# Nanobody substitutions against an SGNH hydrolase-type esterase domain-containing protein

The target is an SGNH hydrolase-type esterase domain-containing protein from Rhodobacterales.

Target sequence: MIRQIFAIALLTLVLTGPQAMAQGRDGFRILVMGDSLMAMHKLVGLSVSSTVRRMTGAQVTDRAIGGARYFYRLPISGALGLNIKQQYHRGNWDWVVLNGGGNDLWLGCGCSRCEQRMNQLISRDGRRGVIPGFLSRLRQDGAQVIYVGYLRSPGVNSPIEHCADEGDEFDRRMARLAALDRGLHFMPLADMVPHGDLSYHALDRIHPSVKASRHIGARIANVIASHTQGTVSRNALTEN

Starting nanobody, numbered sequentially along the chain: EVQLVESGGGLVQAGGSLRLSCVASGINDNIENVAWYRQPPGNERDWVATIQGSHVRYADSVKGRFTVSRDNAKNTLYLQMNSLEPEDTATYYCWDFDLFIWGQGTLVTVSS

A model of the two together, with the target as the first chain:
């Protein structure tokens, strides 16, 4: 079956250039960034970004790479995208859709005594840290921003289930940040996986299954559609 | 070629012990972020234990009975399994979170 994703992920790094990107005819220009949550299933056309492209018709550029994080030190592989901020380039994006921070918490501090790392990512009030600073830059460049939370593993007996408290705190801080900027949309995934449901995860019980990637992509597309509908209504009122 | 190879499986009586090994080859770096999983016959693959640097975590079903350790000089992950129960019967796999590769597995059968 199409579960050779990890070998394909290494090939994806070679094959993730702007190949096979049909130029969007009239859609929004969307940049997708982040880690394996966003990058999974890319080579087989079943990723989060593939679903977003299919549902929106937008020109979607996907720079997400498995293992990416904010606190990544190696300069060459960081510049190739393992540093999440280095996935970004200016390009008159209508939307930037991204995730990140989970690898900084899980691989960085093991989801144990992560207060310092959490504060480095995003402060309690949501106003300071690498994430608010980076998202402010994306907003200054003119993009609407969707920040995607992490897929949870409730009752799934996964290596990351102990990270639930860190995930909840991260989500709270992200929600506070999003409340400060109407162009920043935080999309938590805490409610996506029913307790004990294994169908949302790959074999490692960490990364999304194809099903989960499709659901995440659909939620993203719905946020974009709702914003576009609201924008059209506001523009119609002001043009009168 | 990067590979993970499990060994040490076999038949053991309930209450007994086994030590599994997972050897990483084809890499120059130490194994840092690694885990044991197991797949009982006819069931889904399930998480057993993780070692990330100095941090170790266990699934509730094995806590107190299993111990994971690592020998960086040998690029080897170990799983010491004590007080084995028939429910521990499974194929045991190792997994590397940085390389995203599975081993081929080693079968453990615990007889009553």
């Amino acid at each position: 079956m199409i579960r050779q994703i990890f070998a394909i992920a290494l090939l994806t790094l070679v094959l993730t250039g702007p190949q096979a990107m049909a130029q969007g005819r009239d859609g929004f220009r969307i940049l997708v960034m982040g880690d394996s949550l966003m990058a999974m299933h890319k080579l087989v056309g079943l990723s989060v970004s593939s679903t977003v492209r299919r549902m929106t018709g937008a020109q979607v550029t996907d720079r997400a790479i498995g293992g990416a994080r904010y606190f990544y030190r190696l300069p060459i592989s960081g510049a190739l995208g393992l540093n999440i901020k280095q996935q970004y380039h200016r390009g008159n994006w209508d939307w930037v859709v991204l995730n990140g921070g989970g690898n900084d918490l899980w691989l960085g501090c093991g989801c144990s005594r992560c207060e310092q790392r959490m504060n480095q990512l995003i402060s309690r009030d949501g106003r300071r840290g690498v994430i608010p600073g980076f998202l402010s830059r994306l907003r200054q460049d003119g993009a609407q921003v969707i920040y995607v939370g992490y897929l949870r593993s409730p009752g799934v007996n996964s290596p990351i289930e102990h990270c639930a408290d860190e995930g909840d705190e991260f989500d709270r801080r992200m929600a506070r940040l999003a409340a400060l900027d109407r162009g920043l949309h935080f999309m938590p995934l805490a409610d996506m996986v029913p307790h004990g449901d294994l169908s949302y995860h790959a074999l490692d019980r960490i990364h999304p299954s194809v099903k989960a990637s499709r659901h995440i992509g659909a939620r993203i597309a719905n946020v974009i559609a709702s914003h576009t509908q609201g924008t059209v209504s506001r523009n119609a009122l002001t043009e009168n | 070629e990067v590979q993970l190879v499990e060994s040490g499986g076999g038949l053991v009586q309930a209450g007994g012990s086994l030590r599994l090994s997972c050897v990483a080859s084809g890499i120059n770096d130490n194994i840092e972020n690694v885990a044991w999983y197991r797949q009982p016959p006819g069931n889904e693959r399930d998480w057993v234990a993780t070692i990330q640097g100095s941090h170790v975590r266990y699934a509730d079903s094995v806590k107190g009975r299993f111990t994971v350790s690592r020998d960086n000089a040998k690029n080897t992950l170990y799983l010491q399994m004590n007080s084995l129960e028939p429910e521990d019967t499974a194929t045991y796999y190792c997994w590397d979170f940085d390389l995203f590769i599975w081993g081929q597995g080693t079968l453990v059968t615990v007889s009553s």

All structures and binding effects here are computed predictions, and none of the binders has been made or tested.

## Design 1: leucine in place of Ala59

With leucine in place of Ala59, in the binder's CDR2, the design ranks lower than the starting sequence. Alanine only grazes the target's Asn157, and leucine does no more despite its size. Nearby, the binder's Trp47 loses contact with target Ser158, although new polar contacts appear elsewhere. The added hydrophobic bulk seems to find no surface to cover. The starting sequence remains the template, the best design so far and the basis for the next.

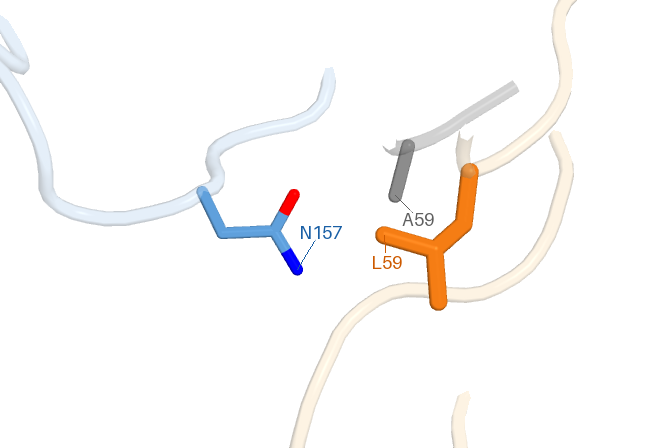
Leucine in place of Ala59 near target Asn157, with the old side chain in gray, the new one in orange and target residues in blue. Dashes in these pictures mark polar contacts in a single prediction; the description keeps to bonds found in a majority of the models.

## Design 2: leucine in place of Phe100

Leucine in place of Phe100, in CDR3, leaves the modelled interaction about as strong as before. The phenylalanine ring rests against the target's Phe6 and His207, whereas leucine lightly brushes Ser36, Met40, Gly66 and His207. In this template, a smaller hydrophobic side chain appears to serve about equally well. Phe100 stays.

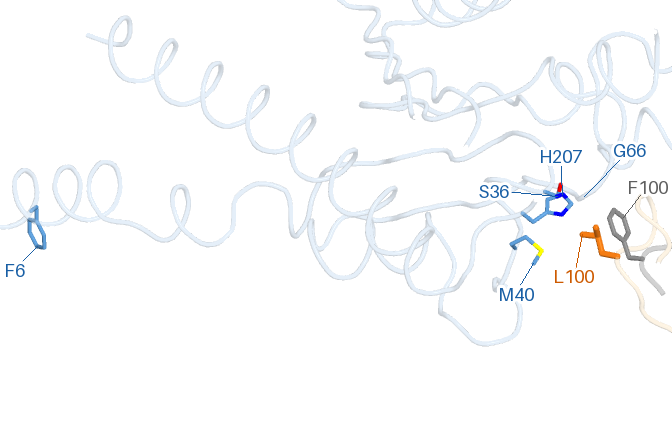
Leucine in place of Phe100, with target Phe6, Ser36, Met40, Gly66 and His207.

## Design 3: tyrosine in place of Phe100

Tyrosine in place of Phe100 also ranks level with the template. It forms hydrogen bonds to the target's Ser36 and His207 and lies against both, as well as Met40 and Gly66, while the contact with Phe6 disappears. A polar group gives up bonds to water when it enters an interface, which may explain why the new hydrogen bonds bring no net gain. The template is unchanged.

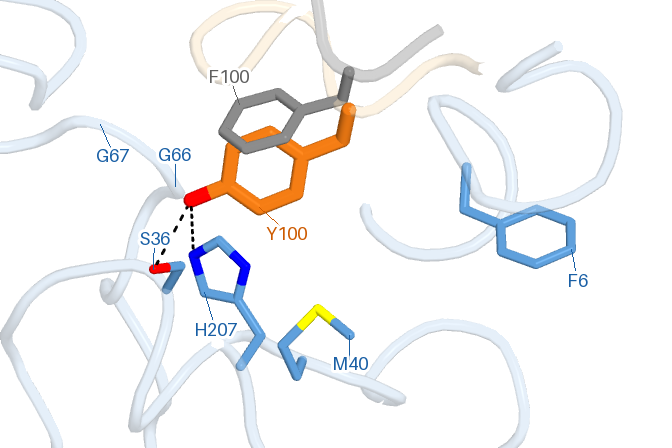
Tyrosine in place of Phe100, with target Phe6, Ser36, Met40, Gly66, Gly67 and His207.

## Design 4: alanine in place of Gln52 and histidine in place of Arg57

Two CDR2 substitutions come together, alanine in place of Gln52 and histidine in place of Arg57, and the modelled interaction gets stronger. Glutamine touches the target's Trp106 and hydrogen-bonds to its side chain and backbone. Alanine gives up those bonds but keeps the nonpolar contact. At position 57, histidine retains both the hydrogen bond and the close fit that arginine has with target His162.

The contacts alone do not explain the gain. Shorter side chains have less freedom to lose on binding, which may help, but neither substitution can be credited separately. Both enter the template.

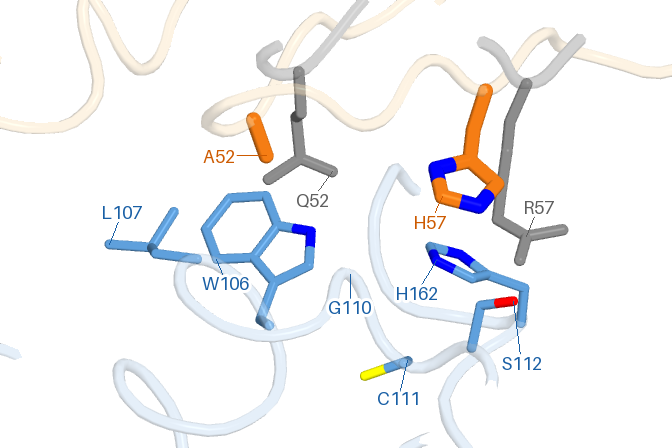
Alanine in place of Gln52 and histidine in place of Arg57, with target Trp106, Leu107, Gly110, Cys111, Ser112 and His162.

## Design 5: alanine in place of Asn33

Alanine in place of Asn33, in CDR1, makes no appreciable difference to the ranking. Asparagine lies against the target's Leu107, and alanine meets the neighbouring Trp106 instead. The binder's Glu32 also gains a salt bridge to target Arg69, without overall benefit. Trading one modest contact for another suggests that the asparagine amide is dispensable here. The template keeps Asn33.

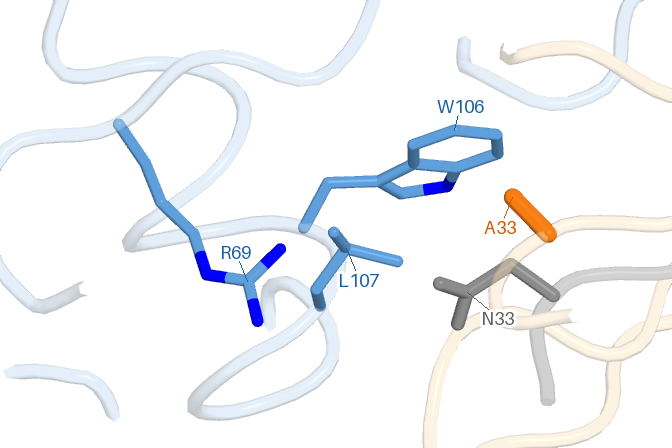
Alanine in place of Asn33, with target Arg69, Trp106 and Leu107.

## Design 6: phenylalanine in place of Asp98

Phenylalanine in place of Asp98, in CDR3, strengthens the modelled interaction. The aspartate has no lasting contact with the target, but the new ring settles against Gly66, Gly67, Asn103, Trp106 and Leu107. Glycines let a flat ring approach the backbone closely, and tryptophan and leucine offer hydrophobic surface, so the gain probably comes from filling an unused site with suitable chemistry.

Other binder residues gain too. His55 forms a hydrogen bond to the backbone of target Leu107, the backbone of Phe97 bonds to target His207, and Phe100 reaches target Ala39. This design becomes the template.

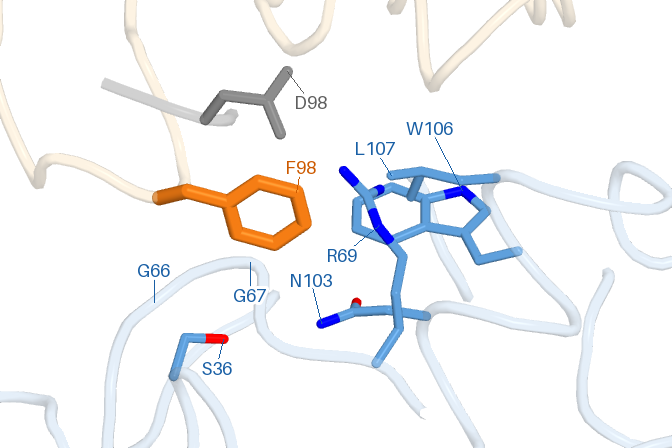
Phenylalanine in place of Asp98, with target Ser36, Gly66, Gly67, Arg69, Asn103, Trp106 and Leu107.

## Design 7: threonine in place of Ser54 and serine in place of Phe100

The design with threonine in place of Ser54, in CDR2, and serine in place of Phe100 ranks lower. Ser54 has only a glancing contact with the target's Leu107, and threonine has no consistent partner. Phe100 now covers target Ser36, Ala39, Met40 and His207, of which serine just reaches Met40.

The binder's Phe97 also loses its backbone bond to His207, and Phe98 leaves target Gly66. Removing the ring is the likelier cause, though the paired substitutions prevent a firm assignment. Neither is carried forward.

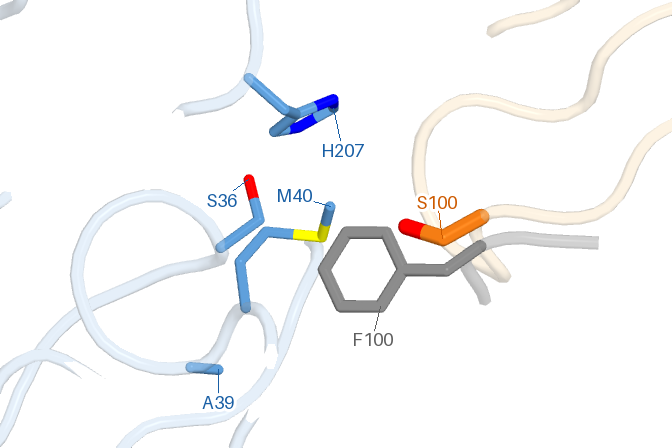
Serine in place of Phe100, with target Ser36, Ala39, Met40 and His207.

## Design 8: phenylalanine in place of Asn33

When phenylalanine stands in place of Asn33, the modelled interaction gets weaker. Asparagine only skims the target's Leu107 in this template, while the ring presses against both Trp106 and Leu107. However, the binder's His55 loses its hydrogen bonds to the backbone of target Leu107 and Gly110, along with its contact with Gly108. Since alanine was tolerated earlier, bulk may be the difficulty, crowding a surface that Phe98 and CDR2 already use. Asn33 is retained.

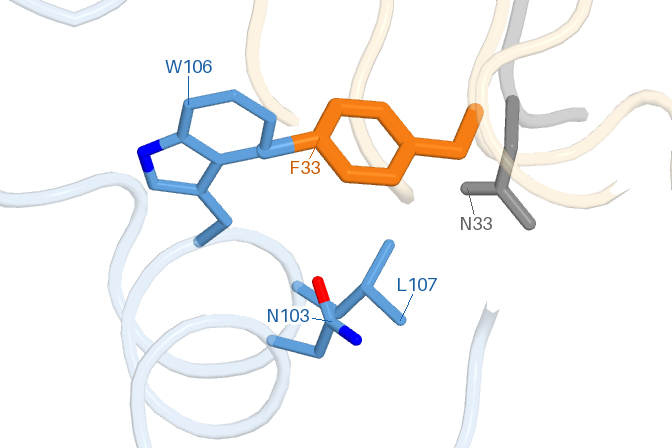
Phenylalanine in place of Asn33, with target Asn103, Trp106 and Leu107.

## Design 9: isoleucine in place of Phe100

Isoleucine in place of Phe100 lowers the ranking. It keeps contact with the target's Met40 and His207 but not with Ser36 or Ala39. The Phe97 backbone bond to His207 is lost, as are the binder's His55 bonds to target Leu107 and Gly110.

Leucine was neutral here, but that was before Phe98 arrived and Phe100 reached Ala39. The ring may matter more in the present arrangement, or isoleucine's branch near the backbone may fit less well. The template stands.

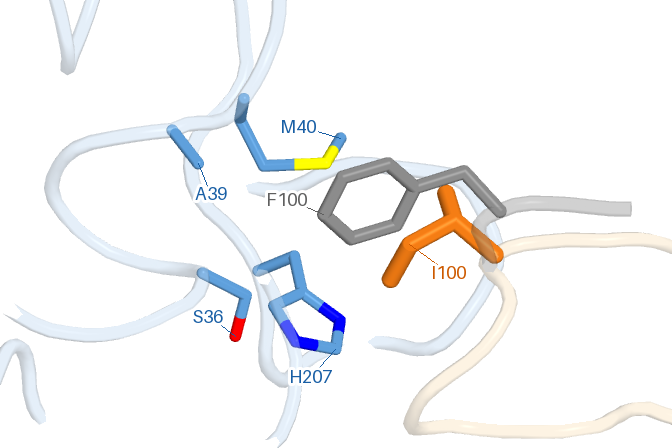
Isoleucine in place of Phe100, with target Ser36, Ala39, Met40 and His207.

## Design 10: leucine in place of His55

A weaker modelled interaction follows from leucine in place of His55, in CDR2. Histidine hydrogen-bonds to the backbone of the target's Leu107, Gly108 and Gly110 and nestles along Gly108, Cys109 and Gly110. Leucine touches only Gly110. This glycine-rich stretch exposes polar backbone groups, which an imidazole ring can pair with and a hydrocarbon side chain cannot, and that probably accounts for the loss. His55 stays.

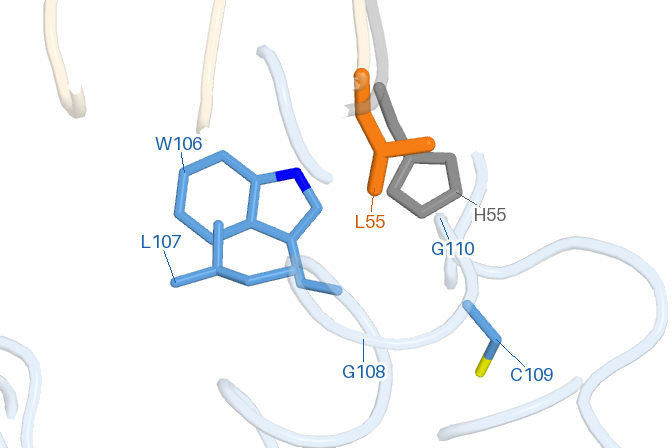
Leucine in place of His55, with target Trp106, Leu107, Gly108, Cys109 and Gly110.

## Design 11: isoleucine in place of Thr50

With isoleucine in place of Thr50, also in CDR2, the design ranks higher. Threonine sits at the limit of contact with the target's Trp106 and Pro159, whereas isoleucine makes firm contact with Trp106. It keeps threonine's branched shape but exchanges the hydroxyl for a longer nonpolar arm, plausibly a better match to the indole ring.

The binder's Trp47 now bonds to the backbone of target Asn157, rather than using its own backbone to bond to that residue. His55 gives up its bond to target Leu107 and some contact with Gly108, so these are apparently not essential. Ile50 joins the template.

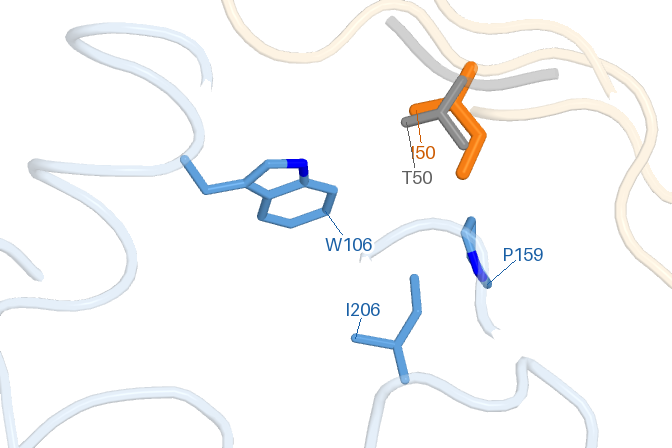
Isoleucine in place of Thr50, with target Trp106, Pro159 and Ile206.

## Design 12: isoleucine in place of Phe100, alongside Ile50

On the new template, isoleucine in place of Phe100 makes the modelled interaction much weaker. This time it holds the target's Ser36 and Met40 and loses Ala39 and His207. Farther away, hydrogen bonds disappear between binder Trp47 and target Asn157, binder His55 and target Gly110, and binder His57 and target His162. In both templates, isoleucine covers only part of the ring's site, and the distant losses suggest that the whole binder sits differently as a result. Phe100 is kept.

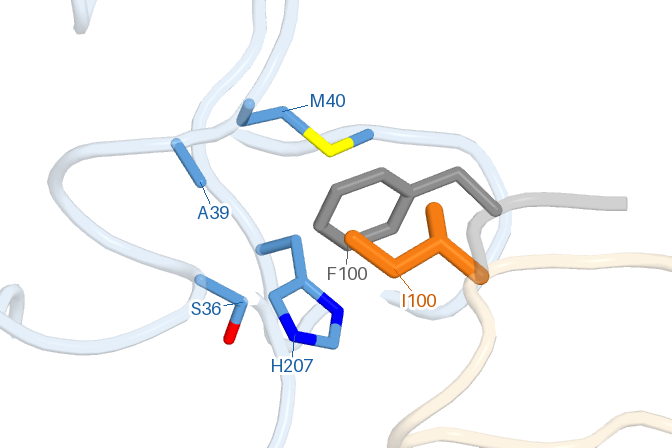
Isoleucine in place of Phe100 in the Ile50 template, with target Ser36, Ala39, Met40 and His207.

## Design 13: leucine in place of Phe98

Leucine in place of Phe98 ranks far lower. Of the target's Gly66, Gly67, Asn103, Trp106 and Leu107, all touched by the ring, leucine reaches only Gly67. The Phe97 backbone also lets go of target His207. With both aspartate and leucine faring worse than phenylalanine, the site seems to need a broad, flat side chain, and hydrophobicity alone is not enough. The template keeps Phe98.

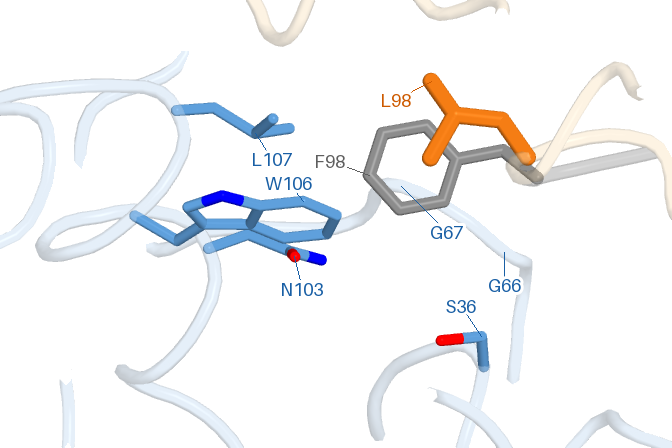
Leucine in place of Phe98, with target Ser36, Gly66, Gly67, Asn103, Trp106 and Leu107.

## Design 14: arginine in place of Phe100

The modelled interaction weakens sharply with arginine in place of Phe100. Arginine retains the target's Met40 but loses Ser36, Ala39 and His207, and its charge finds no salt-bridge partner. The binder also loses the Phe97 bond to His207, the His57 bond to target His162 and the Phe98 contact with target Asn103. A flexible, charged chain appears poorly suited to this uncharged patch, and the substitution is discarded.

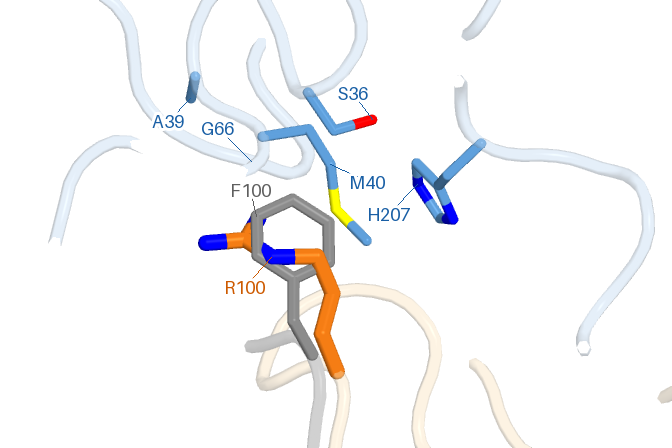
Arginine in place of Phe100, with target Ser36, Ala39, Met40, Gly66 and His207.

## Design 15: methionine in place of Asn33

Methionine in place of Asn33 ranks below the template. Like phenylalanine, it turns a faint contact with the target's Leu107 into fuller contact with Trp106 and Leu107, and again the binder's His55 loses its bond to target Gly110. The binder's Trp47 also loses its hold on target Asn157 and Ser158. Both large side chains thus seem to gain locally at the expense of contacts elsewhere. Asn33 remains.

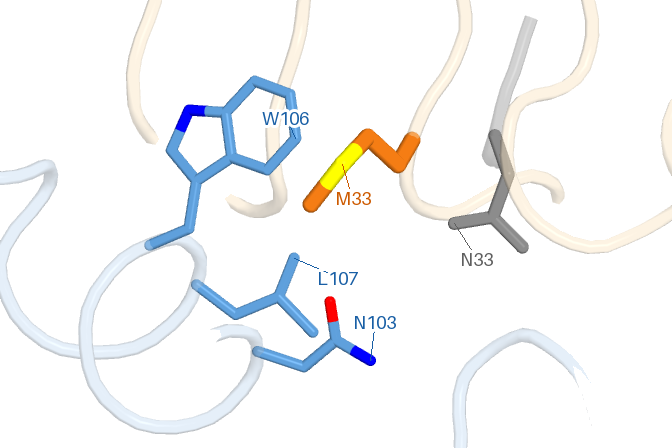
Methionine in place of Asn33, with target Asn103, Trp106 and Leu107.

## The final design

Design 11 is the best overall. It carries isoleucine in place of Thr50, alanine in place of Gln52, histidine in place of Arg57 and phenylalanine in place of Asp98. It ranks far higher than the starting nanobody, and its interface is predicted with confidence.

Final sequence: EVQLVESGGGLVQAGGSLRLSCVASGINDNIENVAWYRQPPGNERDWVAIIAGSHVHYADSVKGRFTVSRDNAKNTLYLQMNSLEPEDTATYYCWDFFLFIWGQGTLVTVSS

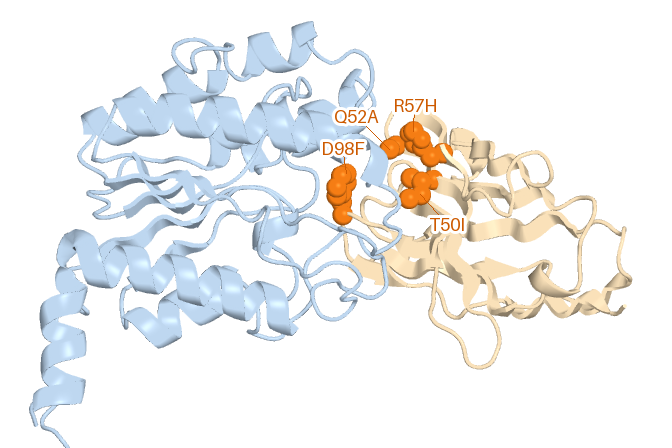
The final complex, with the target in pale blue, the binder in pale orange and side chains that differ from the start as orange spheres.

## What this target wants from a binder

The predictions favor nonpolar side chains around the target's Trp106, supplied by the binder's Ile50, Ala52, Phe97 and Phe98. Position 98 does best with an aromatic ring that also spans target Gly66, Gly67, Asn103 and Leu107. With that ring present, position 100 favors phenylalanine against target Ser36, Ala39, Met40 and His207.

Polar partners are favored beside this hydrophobic centre, with binder His55 bonding to the backbone of target Gly108 and Gly110, and binder His57 to target His162. The benefit of Ala52 and His57 is known only as a pair. The binder's Tyr37, Asp46, Trp47, Trp95 and Trp102, never varied here, complete the modelled interface along target Asn157 to Pro159 and Leu203 to Arg205, including a salt bridge from Asp46 to Arg205.

The predictions disfavor large hydrophobic side chains at binder position 33, leucine at 55, 59 or 98, and isoleucine, arginine or probably serine at 100. Added bulk is favored where it fills an open site and leaves the rest of the interface largely intact.